# An antibody Fv against a PepSY domain-containing protein, mutation by mutation

The starting design was an antibody Fv modelled across a helical face and neighbouring loops of a PepSY domain-containing protein from Hyphomicrobium sp. All structures and binding effects described here came from computational prediction, not from experiments.

Target sequence: MPIHVSEAQAAEEAAVIAAQIRKQGFVCDRPLRAEAERERSKPNEAVWVLKCQNATYRVRLIPKRAADVERID

Starting design: VH: QVQLQQSGAELMNPGASVKISCKSTGYNFNIYPIEWVKQRPGHGLEWMGEILPGLNYINHNEKFKGKAIFTADASSNTAYMELSSLTSEDSAVYYCARSSGGPFFGSEYWGQGTLVTVSA VL: DVLMTQTPLSLPVSLGDQASISCRSSQTLLYKNGKNNLEWYLQKPGQSPKLLIYKISNRASGVPDRVSGSGSGTDFTLKISRVEAEDLGVYYCFQGNRNSLTFGGGTKLEIK

Co-folded model of the target and the binder:
Amino acid sequence: MPIHVSEAQAAEEAAVIAAQIRKQGFVCDRPLRAEAERERSKPNEAVWVLKCQNATYRVRLIPKRAADVERID
Amino acid sequence: QVQLQQSGAELMNPGASVKISCKSTGYNFNIYPIEWVKQRPGHGLEWMGEILPGLNYINHNEKFKGKAIFTADASSNTAYMELSSLTSEDSAVYYCARSSGGPFFGSEYWGQGTLVTVSA
Amino acid sequence: DVLMTQTPLSLPVSLGDQASISCRSSQTLLYKNGKNNLEWYLQKPGQSPKLLIYKISNRASGVPDRVSGSGSGTDFTLKISRVEAEDLGVYYCFQGNRNSLTFGGGTKLEIK
């Protein structure tokens, strides 16, 4: 039987993305979830929506660059 | 202090596969990308791709898609690159490096390199 | 795909000389969004590459003031004001965007 992605893995993804934006000076009081935004993603440019307790961010991951971060709430 | 320690030199037959390791110490492995760079004599440096271990997120140079597979094992703080269907074109020194990831970008930390030699 | 052309391929100097190394990109490296991934690396014989410069002109930790970077558009320059023995080796420029991450071909800084 395959083991599907758990809430623990989803929390880990949110924590990793939150760590990146915090290094860049963005406030994320508590990372709650992160979801891939496939319609905005391109090869080598993954787009995620990160929900923090204080804010929601769109985060664009680009190779060897600081993430492009936009508050969307 | 950040350190990247690579596995030792490999002498390989054509058509075989090889897996190179890059063990990290001194930082949170899951939140910084590990990138891979190829250096052939006469061809300089080539960026091959990177993995962000905590997301299992891979960015790659299209040239190496299908040649190189990137993985990571968070329990051992080790990133891996596997090269398949080896030819003499794959004879090179391969480096792992850590991107800064924060507000500064650049590959600040490098492994010592792994020489792969594919016999003719 | 962004090609990075370095000149000269070899730069013989005497210790104490000023050295200047050029890197030219096949496309304008625009600073929209304030994120330009142009870097310089030094590789000494038998060693791994070492980051010298990021974002065109910012020195990495431990890089002396005599090493500087400049440029814009398609033309970028690394300068060493007074070459010391520790500066000898091969210099590479590097640029990256989501589609193309490329090194220049290298410039060997060596003693006359």
């Amino acid at each position: 039987m395959p083991i599907h992605v758990s809430e623990a893995q989803a929390a880990e993804e949110a924590a990793v993305i939150a760590a990146q934006i915090r290094k860049q000076g963005f406030v994320c009081d508590r990372p709650l979830r992160a979801e891939a935004e496939r319609e905005r993603s391109k090869p080598n440019e993954a787009v995620w929506v990160l929900k923090c307790q204080n804010a929601t961010y769109r985060v664009r991951l680009i190779p060897k660059r600081a993430a492009d971060v936009e508050r969307i709430d | 202090q950040v350190q990247l320690q690579q596995s030792g030199a490999e002498l390989m037959n054509p058509g075989a596969s090889v897996k190179i390791s890059c063990k990290s110490t001194g930082y949170n492995f899951n939140i910084y990308p590990i990138e891979w760079v190829k250096q052939r004599p006469g061809h300089g440096l080539e960026w091959m791709g990177e993995i962000l271990p905590g997301l299992n997120y891979i960015n790659h140079n299209e040239k190496f898609k299908g040649k190189a597979i990137f993985t990571a094992d968070a329990s051992s703080n080790t990133a891996y690159m596997e090269l398949s269907s080896l030819t003499s074109e794959d004879s090179a020194v391969y480096y792992c490096a850590r991107s800064s990831g924060g507000p500064f970008f650049g590959s600040e930390y490098w492994g010592q390199g792994t020489l792969v030699t594919v016999s003719a | 795909d962004v090609l990075m052309t370095q000149t000269p391929l070899s730069l013989p100097v005497s210790l104490g000389d000023q050295a200047s190394i050029s890197c030219r990109s096949s496309q304008t490296l625009l600073y929209k969004n304030g994120k330009n991934n142009l870097e310089w690396y030094l590789q000494k014989p038998g060693q791994s590459p070492k980051l010298l410069i990021y974002k065109i002109s910012n020195r990495a930790s431990g890089v002396p003031d005599r090493v500087s970077g400049s440029g814009s558009g398609t033309d970028f320059t690394l300068k060493i004001s007074r070459v010391e023995a520790e500066d000898l080796g091969v210099y590479y420029c590097f640029q990256g965007n989501r589609n193309s991450l490329t090194f220049g071909g290298g410039t060997k800084l060596e003693i006359k």

Binder residues are marked HC (heavy chain) or LC (light chain), and unmarked residues belong to the target. Numbering runs sequentially along each chain.

HC Ile31, HC Leu52 and HC Leu55 covered the helical surface around Val16, while HC Tyr57 hydrogen-bonded to the backbone of Ala46. Both chains gathered around the loop from Pro63 to Ala66, where Lys64 formed salt bridges with HC Glu35 and LC Glu39. This design was the first running best.

## Mutant 1: HC glycine 101 to arginine, phenylalanine 105 to tyrosine, serine 107 to lysine

The binder with these mutations was predicted to underperform the running best by a wide margin. HC Gly101 had hydrogen-bonded to Gln20 and HC Ser107 to Lys64, with HC Phe105 lying along the Lys64 loop. The mutant could not be placed reliably, perhaps because it brought positive charge toward an already basic loop.

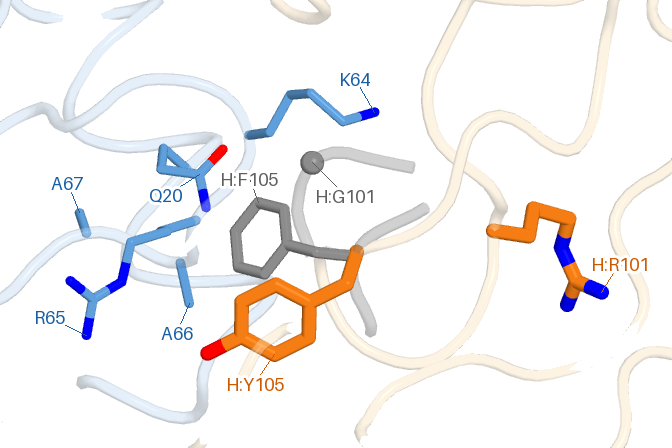
HC phenylalanine 105 to tyrosine and glycine 101 to arginine are overlaid on the earlier pose, with old side chains gray, new ones orange and target residues, including Gln20 and Lys64, blue. These views use one predicted model apiece and draw its polar contacts as dashes; the text goes by what most predictions agree on, which may be fewer bonds.

## Mutant 2: HC tyrosine 32 to glycine, asparagine 59 to methionine; LC glutamate 39 to methionine

As modelled, this variant seemed likely to bind far less tightly than the running best. HC Tyr32 had rested on Lys23, HC Asn59 on Asn44 and Pro63, and LC Glu39 had paired with Lys64. No dependable pose emerged to show which loss mattered.

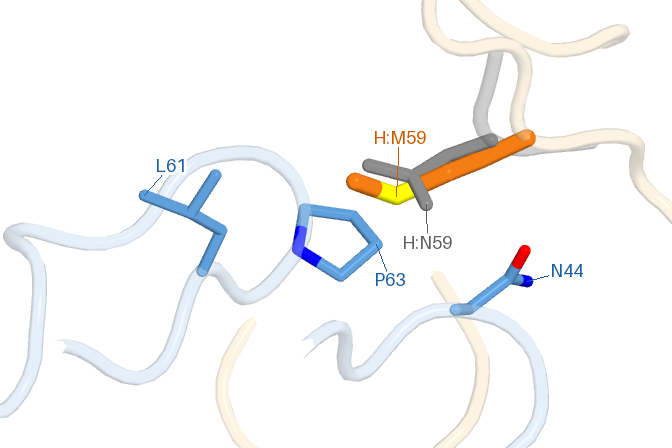
HC asparagine 59 to methionine is overlaid on the earlier pose near Asn44 and Pro63.

## Mutant 3: HC glutamate 35 to threonine, phenylalanine 105 to tryptophan; LC arginine 98 to lysine

Predicted affinity after these mutations was greatly reduced, and the binder's position became uncertain. Threonine could not reproduce the HC Glu35 salt bridge to Lys64, and tryptophan may have crowded that loop. Lysine kept the charge with which LC Arg98 had engaged Glu45.

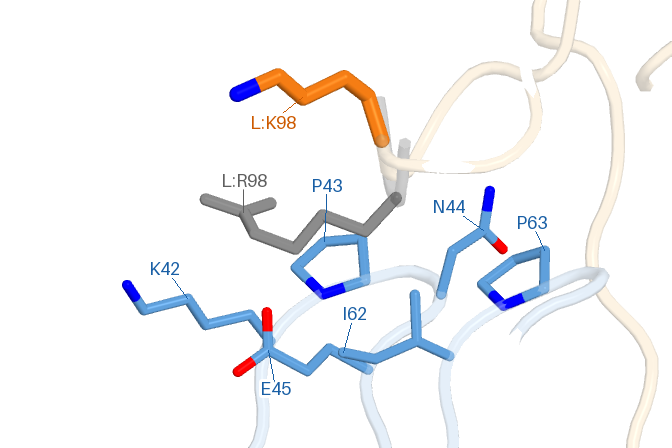
LC arginine 98 to lysine is overlaid on the earlier pose near Lys42, Asn44 and Glu45.

## Mutant 4: HC phenylalanine 105 to asparagine, glycine 106 to tyrosine; LC arginine 98 to tyrosine

With these mutations made, the binder was expected to bind about equally well, and the running best stayed. HC Asn105 gave up packing on Arg65 and Ala66 but gained a backbone hydrogen bond to Lys64, which HC Tyr106 only brushed. LC Tyr98 lost the Glu45 salt bridge. New hydrogen bonds from HC Tyr57 may have helped offset the losses.

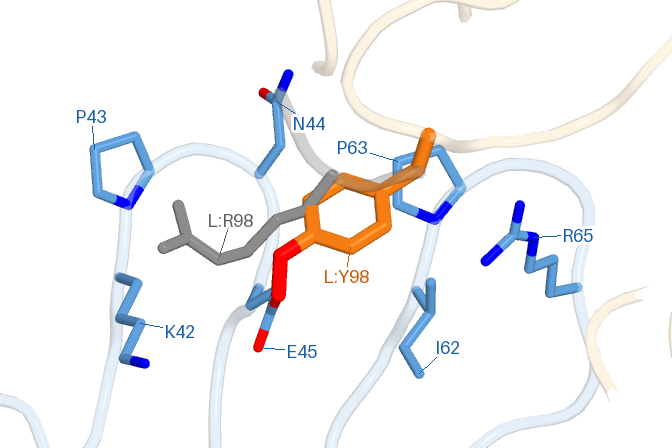
LC arginine 98 to tyrosine is shown with Asn44, Glu45 and Arg65.

## Mutant 5: HC glycine 54 to threonine; LC lysine 35 to arginine, arginine 98 to threonine

This binder fell far short of the running best in the prediction. HC Thr54 gained packing on Glu12 and Val16, and LC Arg35 on Ala66, but LC Thr98 lost Asn44 and Glu45. Mutant 4 had tolerated that same loss, so the contacts did not fully explain the drop.

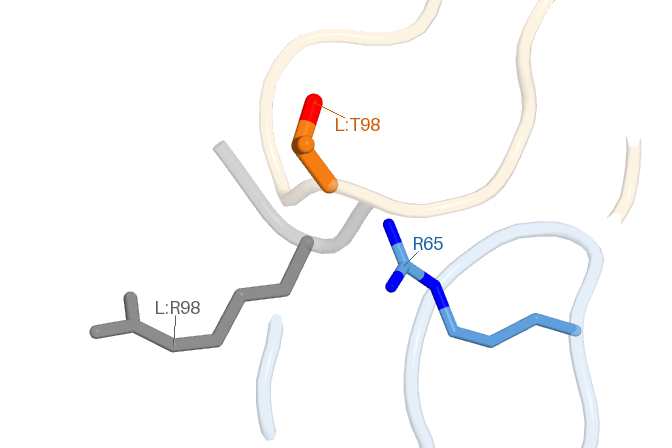
LC arginine 98 to threonine is shown near Arg65, with the old binder overlaid on the new pose.

## Mutant 6: HC phenylalanine 105 to glutamate, serine 107 to glutamate; LC phenylalanine 94 to tyrosine

The model suggested that this variant bound less tightly than the running best. HC Glu105 only grazed Ala66, HC Glu107 found no steady partner, and LC Tyr94 stayed against Lys64. That lysine exchanged its salt bridge with HC Glu35 for one with HC Glu108. Extra negative charge apparently could not replace the lost packing and hydrogen bonding.

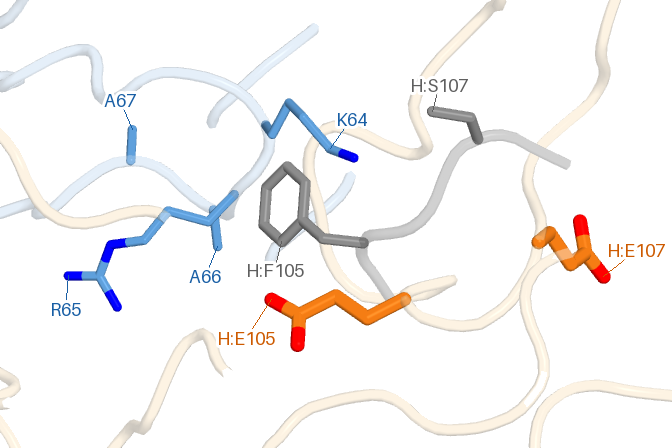
HC phenylalanine 105 and serine 107, each changed to glutamate, appear with Lys64, Arg65 and Ala66.

## Mutant 7: HC asparagine 30 to glutamate; LC lysine 35 to asparagine, arginine 98 to leucine

Computed affinity after these mutations was reduced. HC Asn30 had hydrogen-bonded to Glu12, whereas glutamate put a like charge beside it, probably causing repulsion. LC Leu98 packed against Glu45 and Ile62 without the old salt bridge, and LC position 35 still had no steady contact.

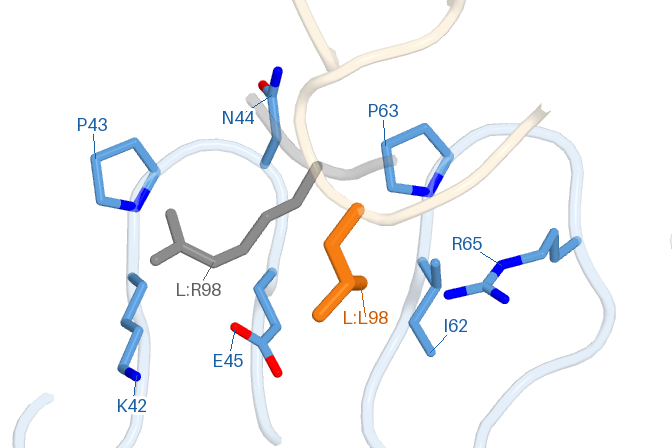
LC arginine 98 to leucine is shown with Glu45 and Ile62.

## Mutant 8: HC glycine 54 to asparagine, glycine 102 to glutamine; LC phenylalanine 94 to aspartate

Once mutated this way, the binder was predicted to bind far worse, with no trustworthy pose. Both glycines had only skimmed the target, while LC Phe94 had lain against Lys64. Losing that aromatic ring or the glycines' backbone freedom could have been responsible.

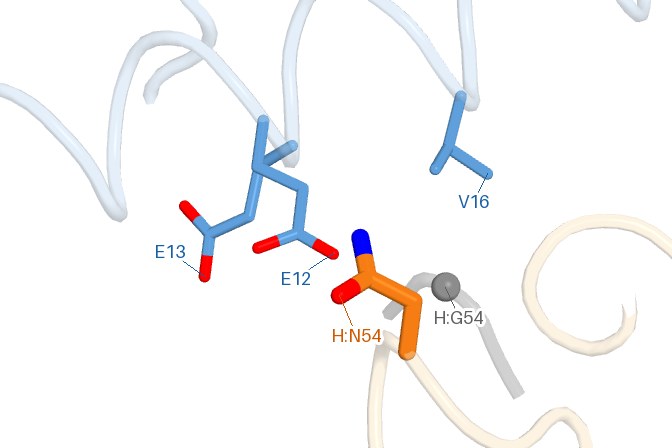
HC glycine 54 to asparagine is shown with Glu12, Glu13 and Val16.

## Mutant 9: HC tyrosine 32 to arginine, leucine 55 to phenylalanine

The binder with this pair was computed to trail the running best badly, and its placement was unresolved. Arginine may have repelled Lys23, where HC Tyr32 had rested. A rigid ring may also have fitted Glu13, Val16 and Ile17 less well than leucine had.

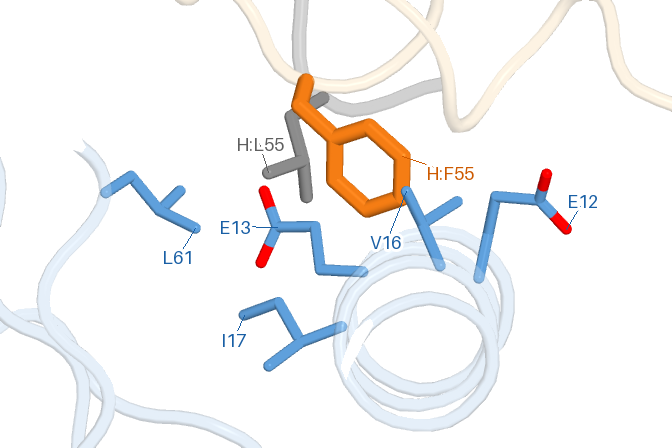
HC leucine 55 to phenylalanine is overlaid on the earlier pose near Glu13, Val16 and Ile17.

## Mutant 10: HC glycine 54 to alanine, tyrosine 57 to proline, phenylalanine 105 to tyrosine

In the model, this variant looked likely to bind much less tightly than the running best. HC Tyr57 had contacted Ala46 and Leu61, and HC Phe105 the Lys64 loop, but the new contacts could not be established. Proline and the loss of glycine may have distorted the second HC binding loop.

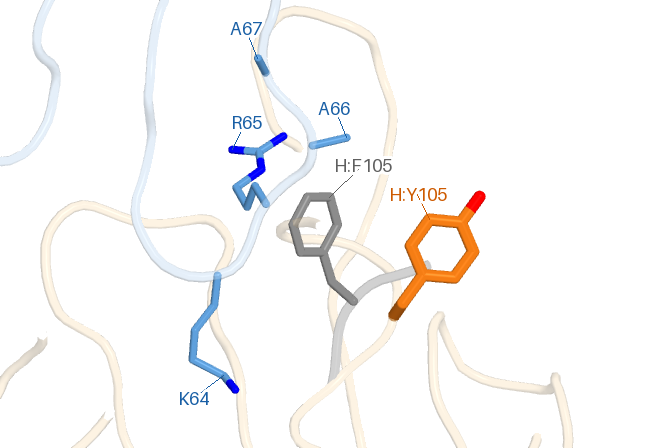
HC phenylalanine 105 to tyrosine is overlaid on the earlier pose near Lys64, Arg65 and Ala66.

## Mutant 11: HC glycine 54 to arginine, tyrosine 57 to methionine, glycine 102 to leucine

Modelled affinity after these mutations fell sharply. HC Arg54 gained a salt bridge to Glu12, and HC Leu102 packed against Lys23. However, HC Met57 lacked the hydrogen bond to Ala46, and backbone bonds to Gln20 and Lys23 disappeared. Bulky replacements for glycine may have strained the loops despite adding contacts.

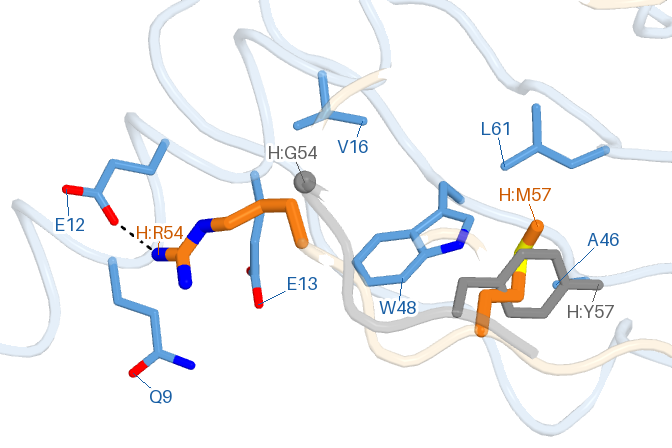
HC tyrosine 57 to methionine and glycine 54 to arginine appear with Glu12, Val16, Ala46 and Leu61.

## Mutant 12: HC isoleucine 31 to aspartate; LC asparagine 37 to tyrosine, asparagine 97 to threonine

With these mutations made, the binder was predicted to bind better, and it became the running best. HC Asp31 shed its helix packing but kept the backbone bond to Lys23. LC Tyr37 lay against Arg65, without asparagine's bond to Lys64. New backbone hydrogen bonds joined LC Thr97 to Arg65 and HC Phe105 to Lys64. A closer fit to this loop plausibly helped, though no single mutation could be credited.

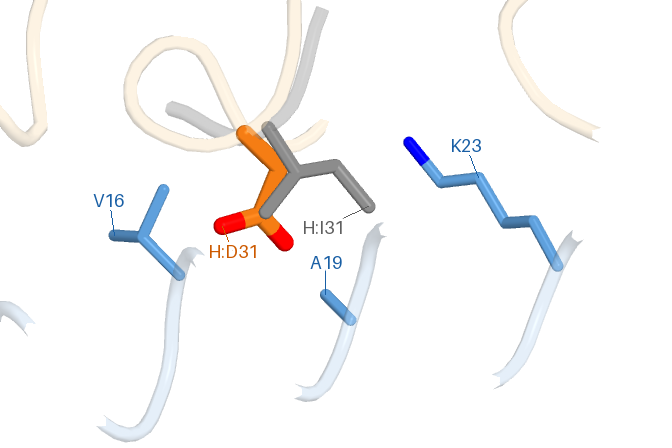
HC isoleucine 31 to aspartate is shown with Val16, Ala19 and Lys23.

## Mutant 13: HC isoleucine 58 to serine; LC tyrosine 31 to glycine

This binder was predicted to underperform the new running best severely. LC Tyr31 had packed against Arg65 and hydrogen-bonded to Asp68, and glycine did neither. HC Ser58 lost a faint contact with Asn44. The pose shifted and HC Leu52 left Val16, suggesting that the replaced side chains had helped orient the binder.

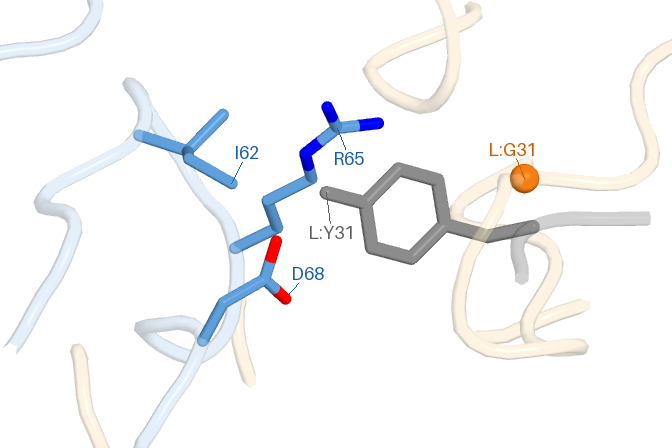
LC tyrosine 31 to glycine is shown with Ile62, Arg65 and Asp68.

## Mutant 14: LC tyrosine 31 to serine, arginine 98 to histidine

This variant was expected to bind far less tightly than the running best, and no convincing pose was found. LC Arg98 by now only grazed Arg65, so the likelier cause was losing the LC Tyr31 ring from Arg65 and Asp68, as in mutant 13.

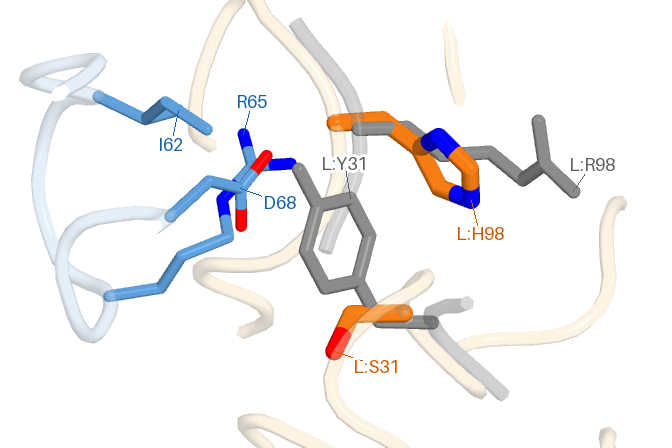
LC tyrosine 31 to serine and arginine 98 to histidine are overlaid on the earlier pose near Arg65 and Asp68.

## Mutant 15: HC leucine 55 to isoleucine, glycine 101 to aspartate; LC glycine 96 to serine

Predicted affinity after these mutations improved, and all three were carried forward. HC Ile55 kept leucine's contacts, and HC Asp101 had no steady partner. LC Ser96 retained a backbone bond to Arg65 while adding packing on Lys64 and a hydrogen bond to its backbone. These gains may have helped compensate as Lys64 lost its LC Glu39 salt bridge and LC Phe94 packing.

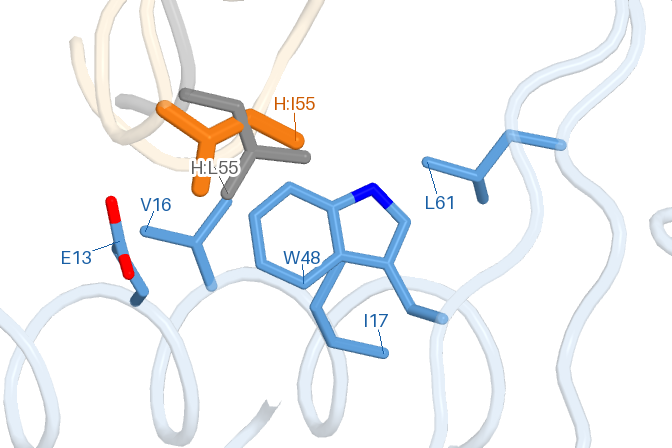
HC leucine 55 to isoleucine is shown with Glu13, Val16, Ile17 and Trp48.

## Mutant 16: HC serine 107 to tyrosine; LC lysine 32 to valine, serine 96 to phenylalanine

Given these mutations, the binder was computed to bind much worse, and it could not be positioned with confidence. Both serines had hydrogen-bonded to Lys64, where aromatic rings probably lacked room. Valine also could not preserve the salt bridge between LC Lys32 and Asp68.

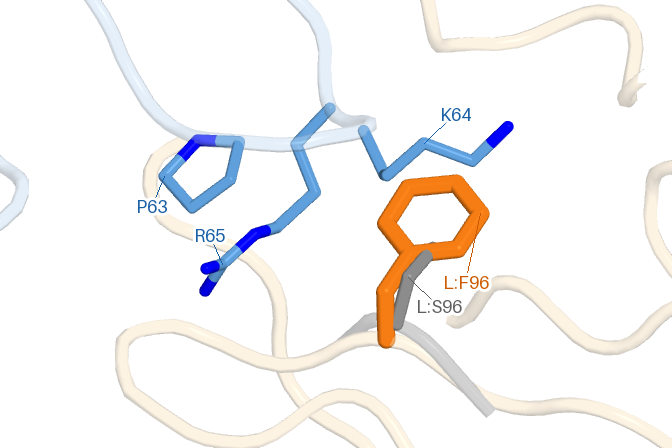
LC serine 96 to phenylalanine is overlaid on the earlier pose near Pro63, Lys64 and Arg65.

## Mutant 17: HC isoleucine 55 to leucine, tyrosine 57 to asparagine

The binder with this pair was predicted to outbind the running best, and replaced it. The restored HC Leu55 still covered Glu13, Val16, Ile17 and Trp48. HC Asn57 hardly reached Ala46 and Leu61, and lost tyrosine's hydrogen bonds to the backbone from Asn44 to Ala46. The contacts did not explain the gain.

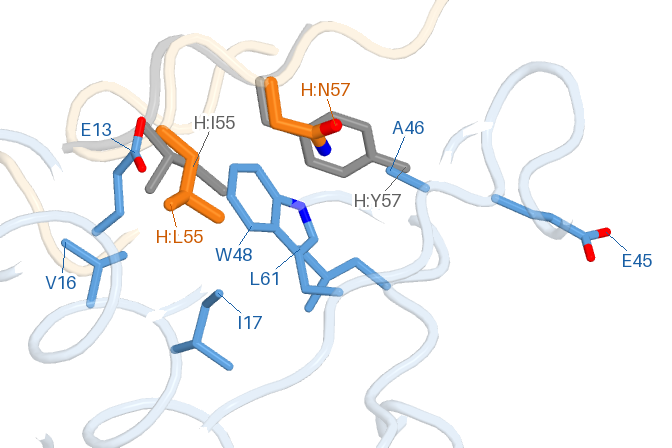
HC isoleucine 55 to leucine and tyrosine 57 to asparagine appear with Val16, Ala46, Trp48 and Leu61.

## The final design

Mutant 17 was the overall best, with a confidently modelled interface and far better predicted binding than the start. It differed from the start at HC Asp31, HC Asn57, HC Asp101, LC Tyr37, LC Ser96 and LC Thr97.

Final design: VH: QVQLQQSGAELMNPGASVKISCKSTGYNFNDYPIEWVKQRPGHGLEWMGEILPGLNNINHNEKFKGKAIFTADASSNTAYMELSSLTSEDSAVYYCARSSDGPFFGSEYWGQGTLVTVSA VL: DVLMTQTPLSLPVSLGDQASISCRSSQTLLYKNGKNYLEWYLQKPGQSPKLLIYKISNRASGVPDRVSGSGSGTDFTLKISRVEAEDLGVYYCFQSTRNSLTFGGGTKLEIK

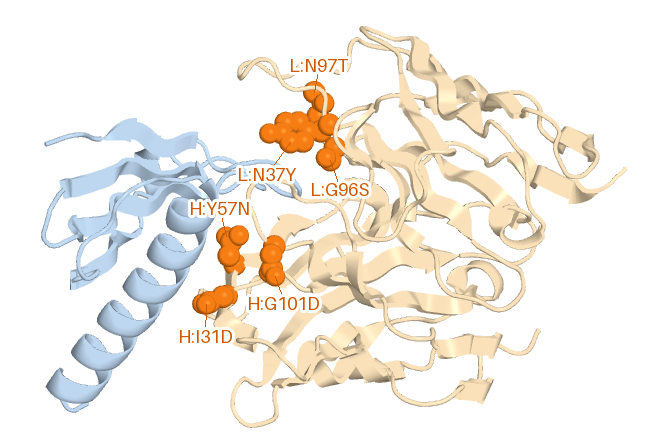
The final complex is shown with the target pale blue, the binder pale orange and side chains that differ from the start as orange spheres.

## What this target wants from a binder

The predictions favored close enclosure of the loop from Pro63 to Ala66. Around Lys64, that meant an acid at HC 35, small hydrogen-bonding side chains at HC 107 and LC 96, and nonpolar packing from HC Trp47, HC Phe105 and LC Leu101. Arg65 was served by tyrosines at LC 31 and LC 37 and by hydrogen bonds from LC Ser96, LC Thr97 and LC Asn99. Asp68 paired with a positive charge at LC 32.

On the helical face, the favored designs kept aliphatic side chains at HC 52 and HC 55 against Val16, a neutral hydrogen-bond donor at HC 30 for Glu12, and HC Tyr32 against Lys23. HC Asn59 and HC His60 held Asn44, whereas HC Tyr57 and LC Arg98 were replaceable in some combinations.

The predictions disfavored bulky or charged replacements for the serines beside Lys64, shrinking LC Tyr31, replacing HC Gly54, and placing like charges near Glu12 or Lys23. Because every mutant combined mutations, each of these preferences remained an inference.